The target is a cupin domain protein from Gimesia.

Target sequence: MTDEPEPLKDASHLYEVERTEYHAQRPGFRIIELQISPTQNVPWHFHSQIQDTFYVIEGVLKIYLQDPQEEITLNAGETYSVQPRRPHLVTNAATSSTTFLVLQGIGEYDFVPLNEEAH

Starting nanobody, numbered sequentially along the chain: QVQLQESGGGLVQAGGSLRLSCAAAGRGIRINNAGWFRQAPGKEREFVGTMNWVVDFTYYADSVKGRFIISRDNAKNTVYLQMNSLKPEDTAVYYCAALIRRRDSFVRKTYWGQGTQVTVSS

In silico complex, binder last:
């Protein structure tokens, strides 16, 4: 028996954000605007097929990555792309809300959550 | 079922210190991130500082950096705010917020405490 998480088609129930807005949602491609508070994050996860490209609109986004380990800080107007199957954690490193776009594609969306408490 | 409870507020003279506590109560819970916010009368709530428990990272608002220290006690599911060199402008209701999940769940929710008053007299 294994308790490993299954890929999810919809992760909206797993974490809270202040605001979500879709700018595009087409087969294999979506552009999502997210706003997170200083205490909210998009938890450790990876995507099986799609690339995430982050674009910061306002605030400061700090992305922690594995395989390899990396920490990326993005200010407004900056971008970073996370390849498929690369684990990442997305946090707000500003003192107020951070707003950013996630451009996701090309491919079928999924969300594979990772266990943070095993360490 | 999950509850956050702040304590430790009160009246203190300028230059003094206080330590606030924020304890999370509930069965099988884990804190992923916790933060302190404050709201003075007639003002909007402002960020004080946060501690991310997953990546062990802490950061503060410029107005309190070097004076306030966030720490934690993992055994008690408690986060602390040590406030040193207090100034009258630090007077506010202080709130903790925590991103909490159950041990066997990936679902995270933000919980807020009820607030604790800190009054700094000149």
């Amino acid at each position: 028996m294994t308790d490993e998480p299954e890929p999810l088609k919809d992760a909206s129930h797993l974490y809270e954000v202040e605001r979500t807005e879709y700018h595009a949602q087409r087969p294999g491609f979506r552009i999502i605007e997210l706003q997170i508070s200083p205490t909210q994050n998009v938890p450790w996860h990876f995507h099986s097929q799609i690339q995430d490209t982050f674009y910061v609109i306002e605030g400061v986004l700090k992305i922690y990555l594995q395989d390899p380990q990396e920490e990326i800080t993005l200010n407004a107007g900056e971008t970073y792309s996370v390849q498929p199957r690369r684990p990442h954690l997305v946090t707000n490193a500003a003192t107020s809300s951070t707003t950013f776009l996630v451009l996701q594609g090309i491919g079928e969306y999924d969300f594979v959550p990772l266990n943070e408490e095993a360490h | 079922q999950v509850q956050l409870q702040e304590s430790g507020g009160g009246l203190v003279q300028a230059g003094g210190s206080l330590r606030l506590s924020c304890a999370a109560a509930g069965r099988g819970i884990r804190i992923n991130n916790a933060g302190w916010f404050r709201q003075a009368p007639g003002k909007e709530r402002e960020f004080v500082g946060t501690m991310n428990w997953v990546v062990d990272f802490t950061y503060y608002a410029d107005s309190v950096k070097g004076r306030f220290i966030i720490s934690r006690d993992n055994a008690k599911n408690t986060v602390y705010l040590q406030m040193n060199s207090l100034k009258p402008e630090d007077t506010a209701v202080y709130y903790c917020a925590a991103l909490i999940r159950r041990r066997d769940s990936f679902v995270r929710k933000t919980y807020w405490g009820q607030g604790t008053q800190v009054t700094v007299s000149s």

Every structure and binding outcome here comes from prediction rather than measurement.

The predicted grip of the F106P variant on the target loosens sharply relative to the incumbent, the starting design. In CDR3, F106 rests against target P5, P113, L114 and N115, whereas the proline variant has no reliable pose. Proline removes the ring and constrains the backbone, and either change could be responsible.

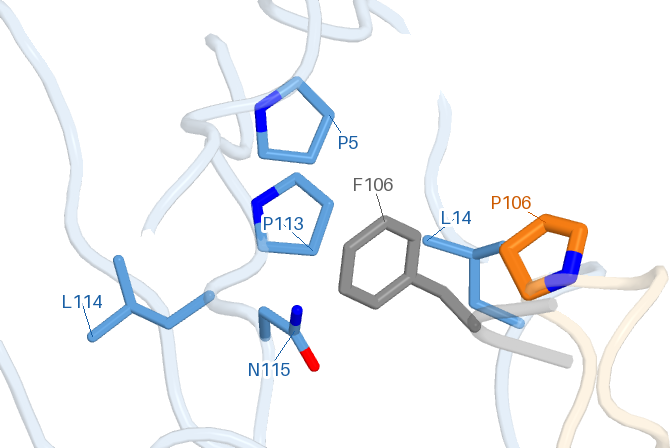
F106P beside target P5, L14, P113, L114 and N115, with the old side chain gray, the new one orange and target residues blue. In every panel, a dashed line is a polar contact in that particular model; only those that persist from model to model count as bonds in the text.

Once L99H and R101Y are made in CDR3, the modelled interaction is badly undermined. In the incumbent, L99 grazes target T39 and N41, and R101 grazes target N115, E116 and E117. The variant cannot be placed with confidence, and these faint contacts do not explain why.

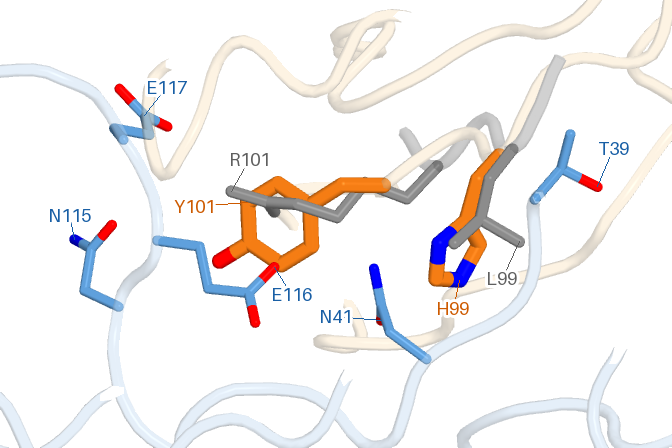
L99H and R101Y with target T39, N41, N115, E116 and E117.

F106L on the target: a probable wash in predicted binding, so the incumbent stays. Leucine keeps only target P113 among the ring's partners, and binder V107 stops packing against target L14. A smaller hydrophobic side chain apparently suffices at 106.

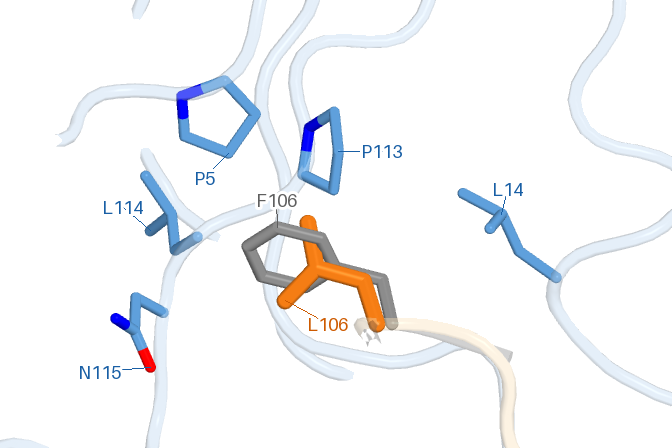
F106L with target P5, L14, P113, L114 and N115.

N32R and G35R in CDR1: predicted to give a far poorer binder than the incumbent. N32 donates a hydrogen bond to target E116, and G35 just reaches target T39. No dependable pose emerges with the arginines. There may be too little room at 35, though neither substitution is tested alone.

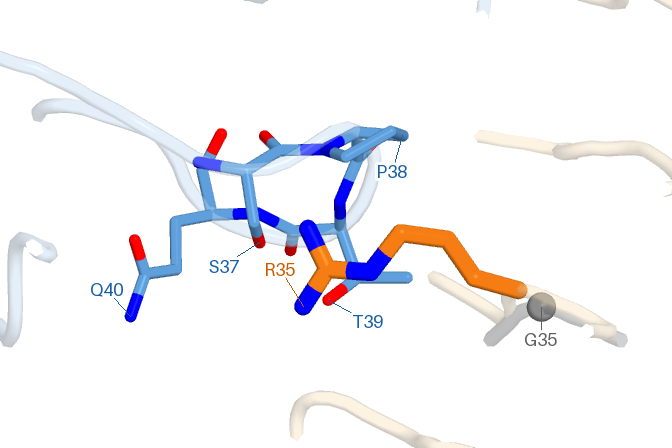
G35R, laid onto the incumbent's pose, with target S37, P38, T39 and Q40.

What V107R does to predicted binding is weaken it greatly. This CDR3 valine lies against target L14, and the arginine variant finds no convincing fit. A long, charged side chain plausibly makes a poor partner for that leucine.

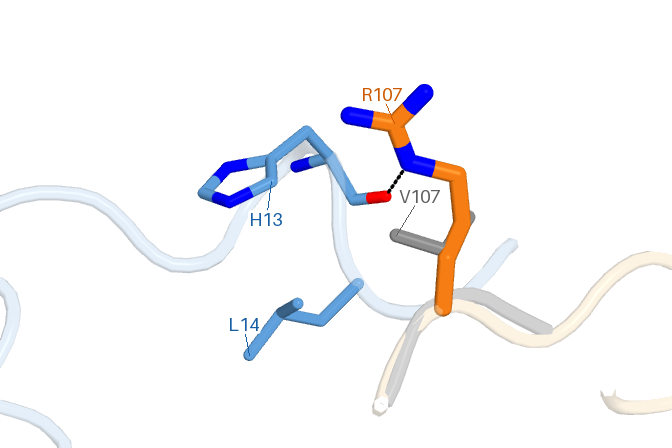
V107R with target H13 and L14.

With A34H in CDR1 and F106Q in CDR3, the computed grip loosens drastically. A34 only brushes target T39, while F106 covers target P5 and P113 through N115; the variant's placement is uncertain. Crowding at 34 or polarity at 106 could each contribute.

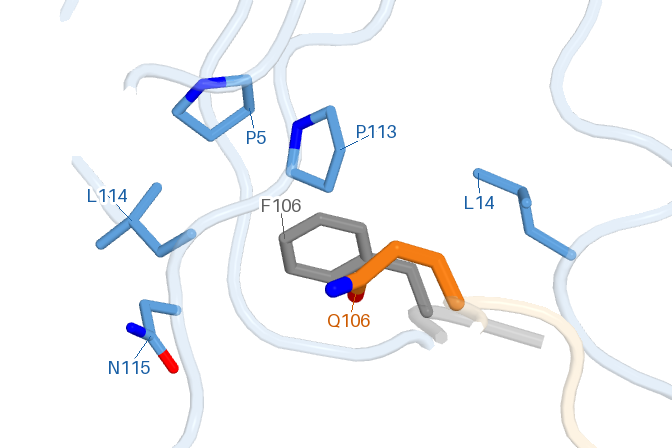
F106Q with target P5, L14, P113, L114 and N115.

Once F57L is made in CDR2, the predicted interaction is severely undermined. F57 only skims target K62 and Y64, yet leucine leaves no trustworthy pose. Such light contacts do not account for so large a loss.

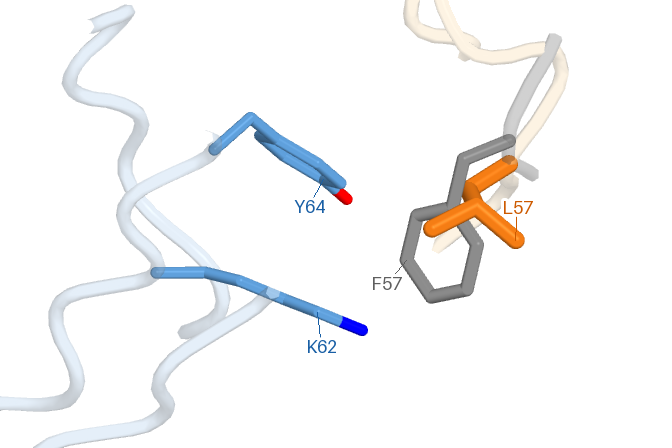
F57L with target K62 and Y64.

V54F and V55I on the target: a large predicted impairment. These CDR2 valines sit against target E116 and Y64, respectively, and the variant has no reliable binding geometry. Both substitutions add hydrophobic bulk, so space may be tight at one or both positions.

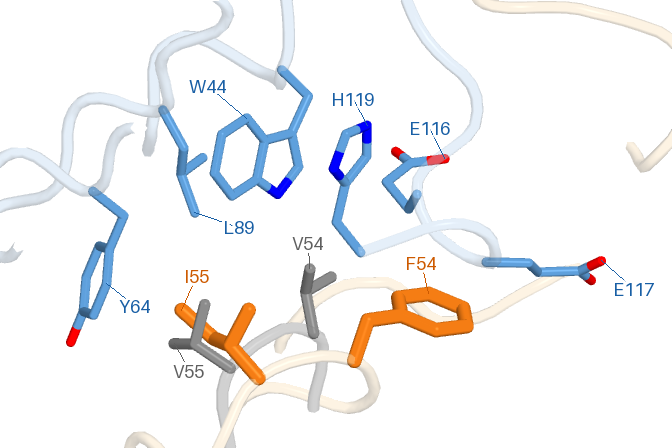
V54F and V55I with target W44, Y64, L89, E116, E117 and H119.

I31K in the binder: expected to bind far more poorly than the incumbent. This CDR1 isoleucine has no persistent target contact, so the contacts cannot explain why the variant lacks a clear pose. It may support the loop from within, where a charge would be costly.

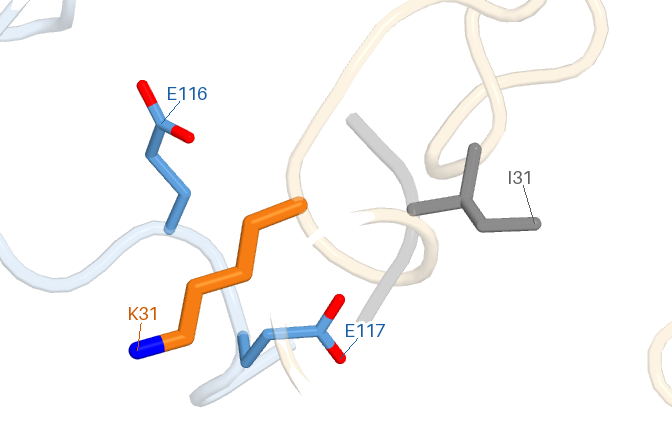
I31K, laid onto the incumbent's pose, with target E116 and E117.

What N32L and G35D do to modelled binding is weaken it sharply, leaving no settled pose. Leucine cannot reproduce the hydrogen bond from N32 to target E116, and aspartate adds bulk and charge beside target T39. The effects of the two CDR1 substitutions cannot be separated.

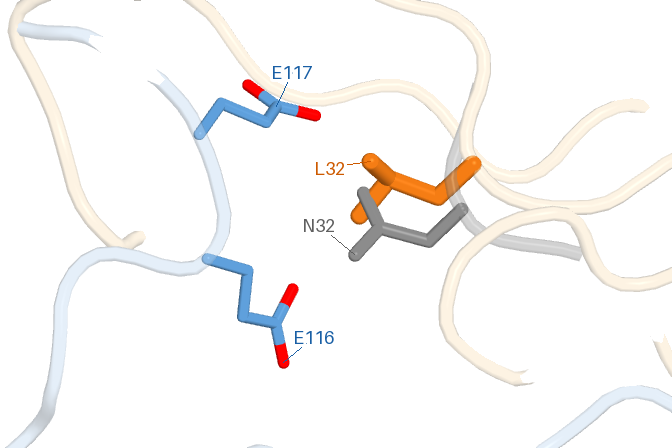
N32L with target E116 and E117.

The predicted grip of the variant carrying V55Q and R101L loosens greatly. In the incumbent, V55 leans on target Y64 and R101 lightly meets target N115 through E117; the variant cannot be reliably positioned. Putting a polar group against the aromatic ring might hurt, as might removing a positive charge near the glutamates.

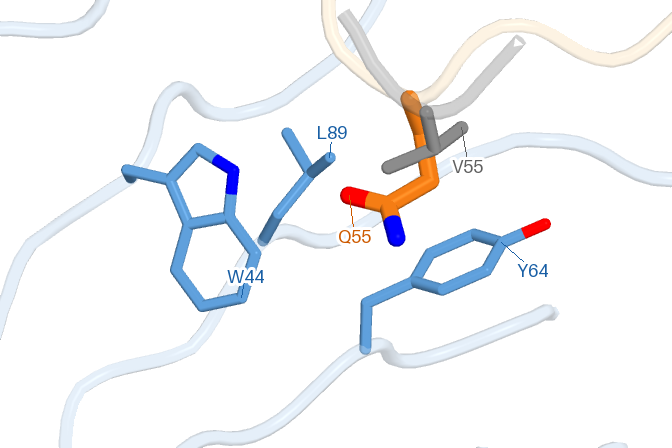
V55Q with target W44, Y64 and L89.

Once F106D and R108F are made in CDR3, the computed interaction is heavily undermined. R108 forms a backbone-to-backbone hydrogen bond with target L14, lies against target P43 and makes a salt bridge with target E116. The variant has no credible pose. Phenylalanine offers that glutamate no polar partner, and aspartate at 106 brings charge to the largely nonpolar patch around target P113 and L114; either could matter.

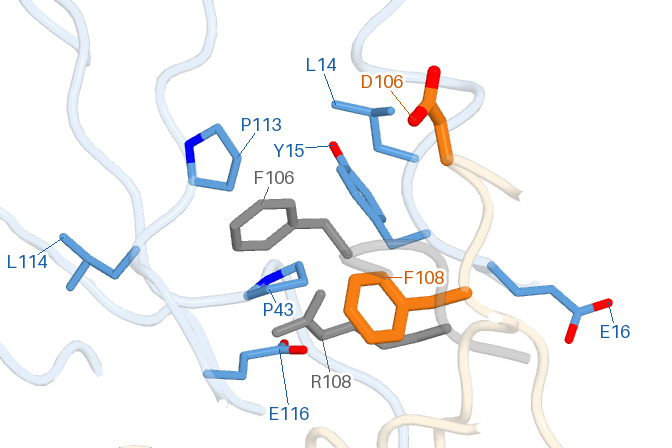
F106D and R108F with target L14, Y15, E16, P43, P113, L114 and E116.

R108Y on the target: a predicted improvement, and the variant becomes the incumbent. Tyrosine keeps the backbone bond to target L14 and the contact with P43, while exchanging the salt bridge to E116 for packing and a hydrogen bond. Binder R101 now makes a salt bridge with target E116 and a hydrogen bond with N115. Binder L99 settles against target N41, although binder V107 eases off target L14. A ring with a polar tip seems to suit a site flanked by proline and glutamate.

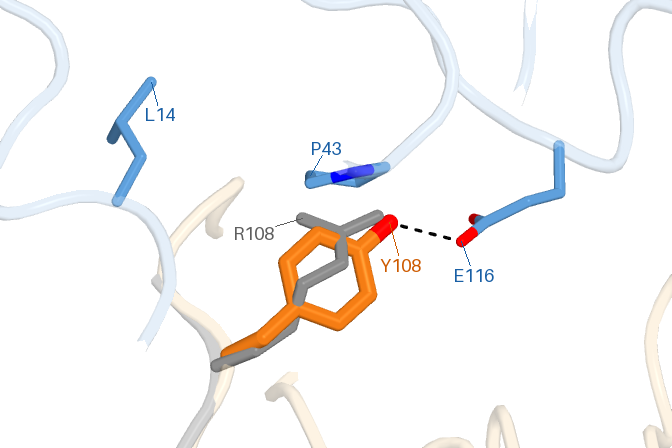
R108Y with target L14, P43 and E116.

N52L in CDR2: predicted to be a better binder than the incumbent, and carried forward with R108Y. Asparagine hardly reaches target N41 and T91, whereas leucine fits against T91, and binder T50 gains contact with target T39. The added nonpolar packing may outweigh two losses: the hydrogen bond from binder N32 to target E116, and the packing of binder L99 against target N41.

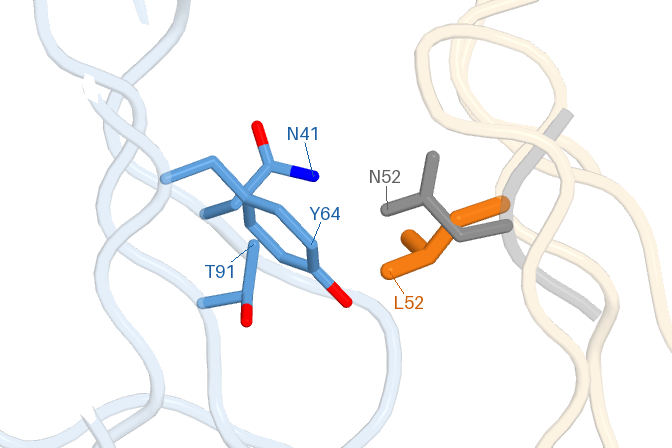
N52L with target N41, Y64 and T91.

What F57W and V107W do to expected binding is weaken it severely. In the incumbent, F57 makes only glancing contact with target K62 and Y64, as V107 does with target H13 and L14. The variant yields no dependable pose, perhaps because tryptophan is too large for one or both sites.

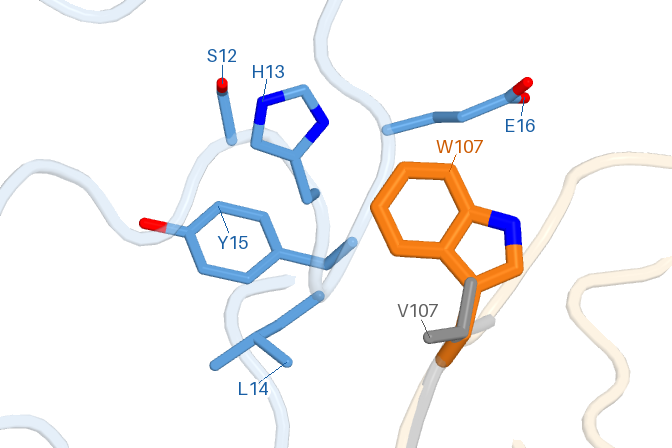
V107W with target S12, H13, L14, Y15 and E16.

With Y59I in CDR2 and L99M in CDR3, the predicted grip tightens, and both substitutions are kept. Y59, hydrogen-bonded to the target backbone in the starting design, only brushes target N92 and A93 in the incumbent. Isoleucine nestles against target A93, A94 and T95. Where L99 grazes target E16, T39 and N41, methionine packs against N41 and P43. A compact branched side chain may suit the loop of small residues, and flexible methionine may reach further, but neither can be credited alone.

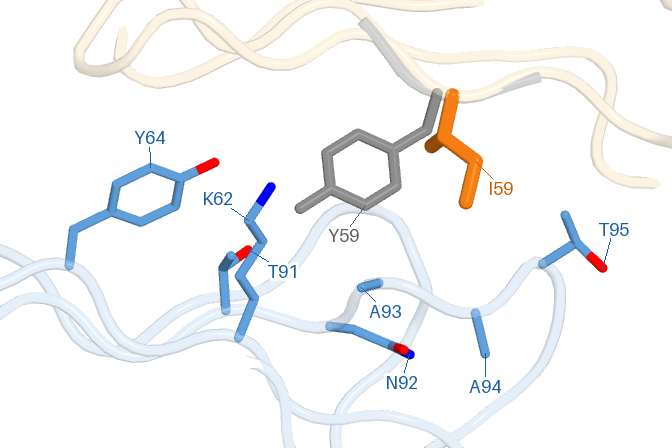
Y59I with target K62, Y64 and T91 through T95.

The best design overall carries N52L, Y59I, L99M and R108Y. Its interface is modelled with confidence, and it is predicted to bind far better than the starting nanobody.

Final sequence: QVQLQESGGGLVQAGGSLRLSCAAAGRGIRINNAGWFRQAPGKEREFVGTMLWVVDFTIYADSVKGRFIISRDNAKNTVYLQMNSLKPEDTAVYYCAAMIRRRDSFVYKTYWGQGTQVTVSS

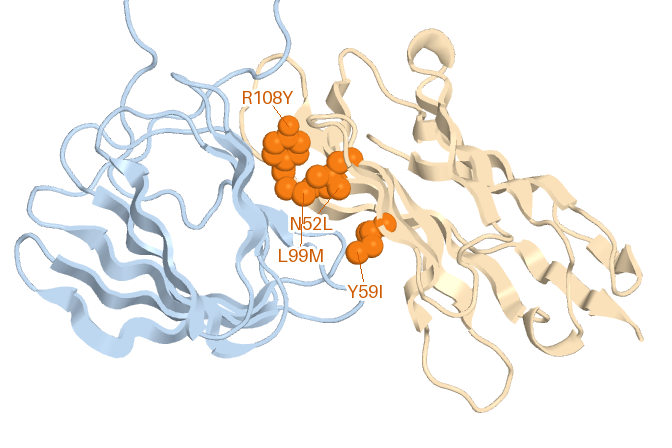
The final complex, with the target pale blue, the binder pale orange and side chains that differ from the start as orange spheres.

The predictions favor medium-sized hydrophobic side chains along target T91 through T95: binder L52 against T91, and I59 against A93 through T95, the latter tested only together with binder M99 against target N41 and P43. They favor tyrosine at binder 108, resting on target P43 with its backbone bonded to L14. Binder 106 appears to need a hydrophobic side chain against target P113, and phenylalanine and leucine serve about equally.

Around these positions, the favored design has polar links from binder R30, N32, N33, R101 and T110 to target E117, N41, T39, N115 and E16, respectively. Binder F37, F47 and T50 together cover target P38, T39 and T95. Binder V54 meets target E116, V55 meets target W44 and Y64, and F57 meets target K62 and A93.

The predictions argue against proline at binder 106, arginine at 107, lysine at 31 and leucine at 57. Pairs of substitutions that enlarge binder 34, 35 or 54, make 55 or 106 polar, or put tryptophan at 57 and 107 also fare badly, as does L99H with R101Y, though the blame within each pair is unresolved. A residue with little or no target contact is not necessarily free to change.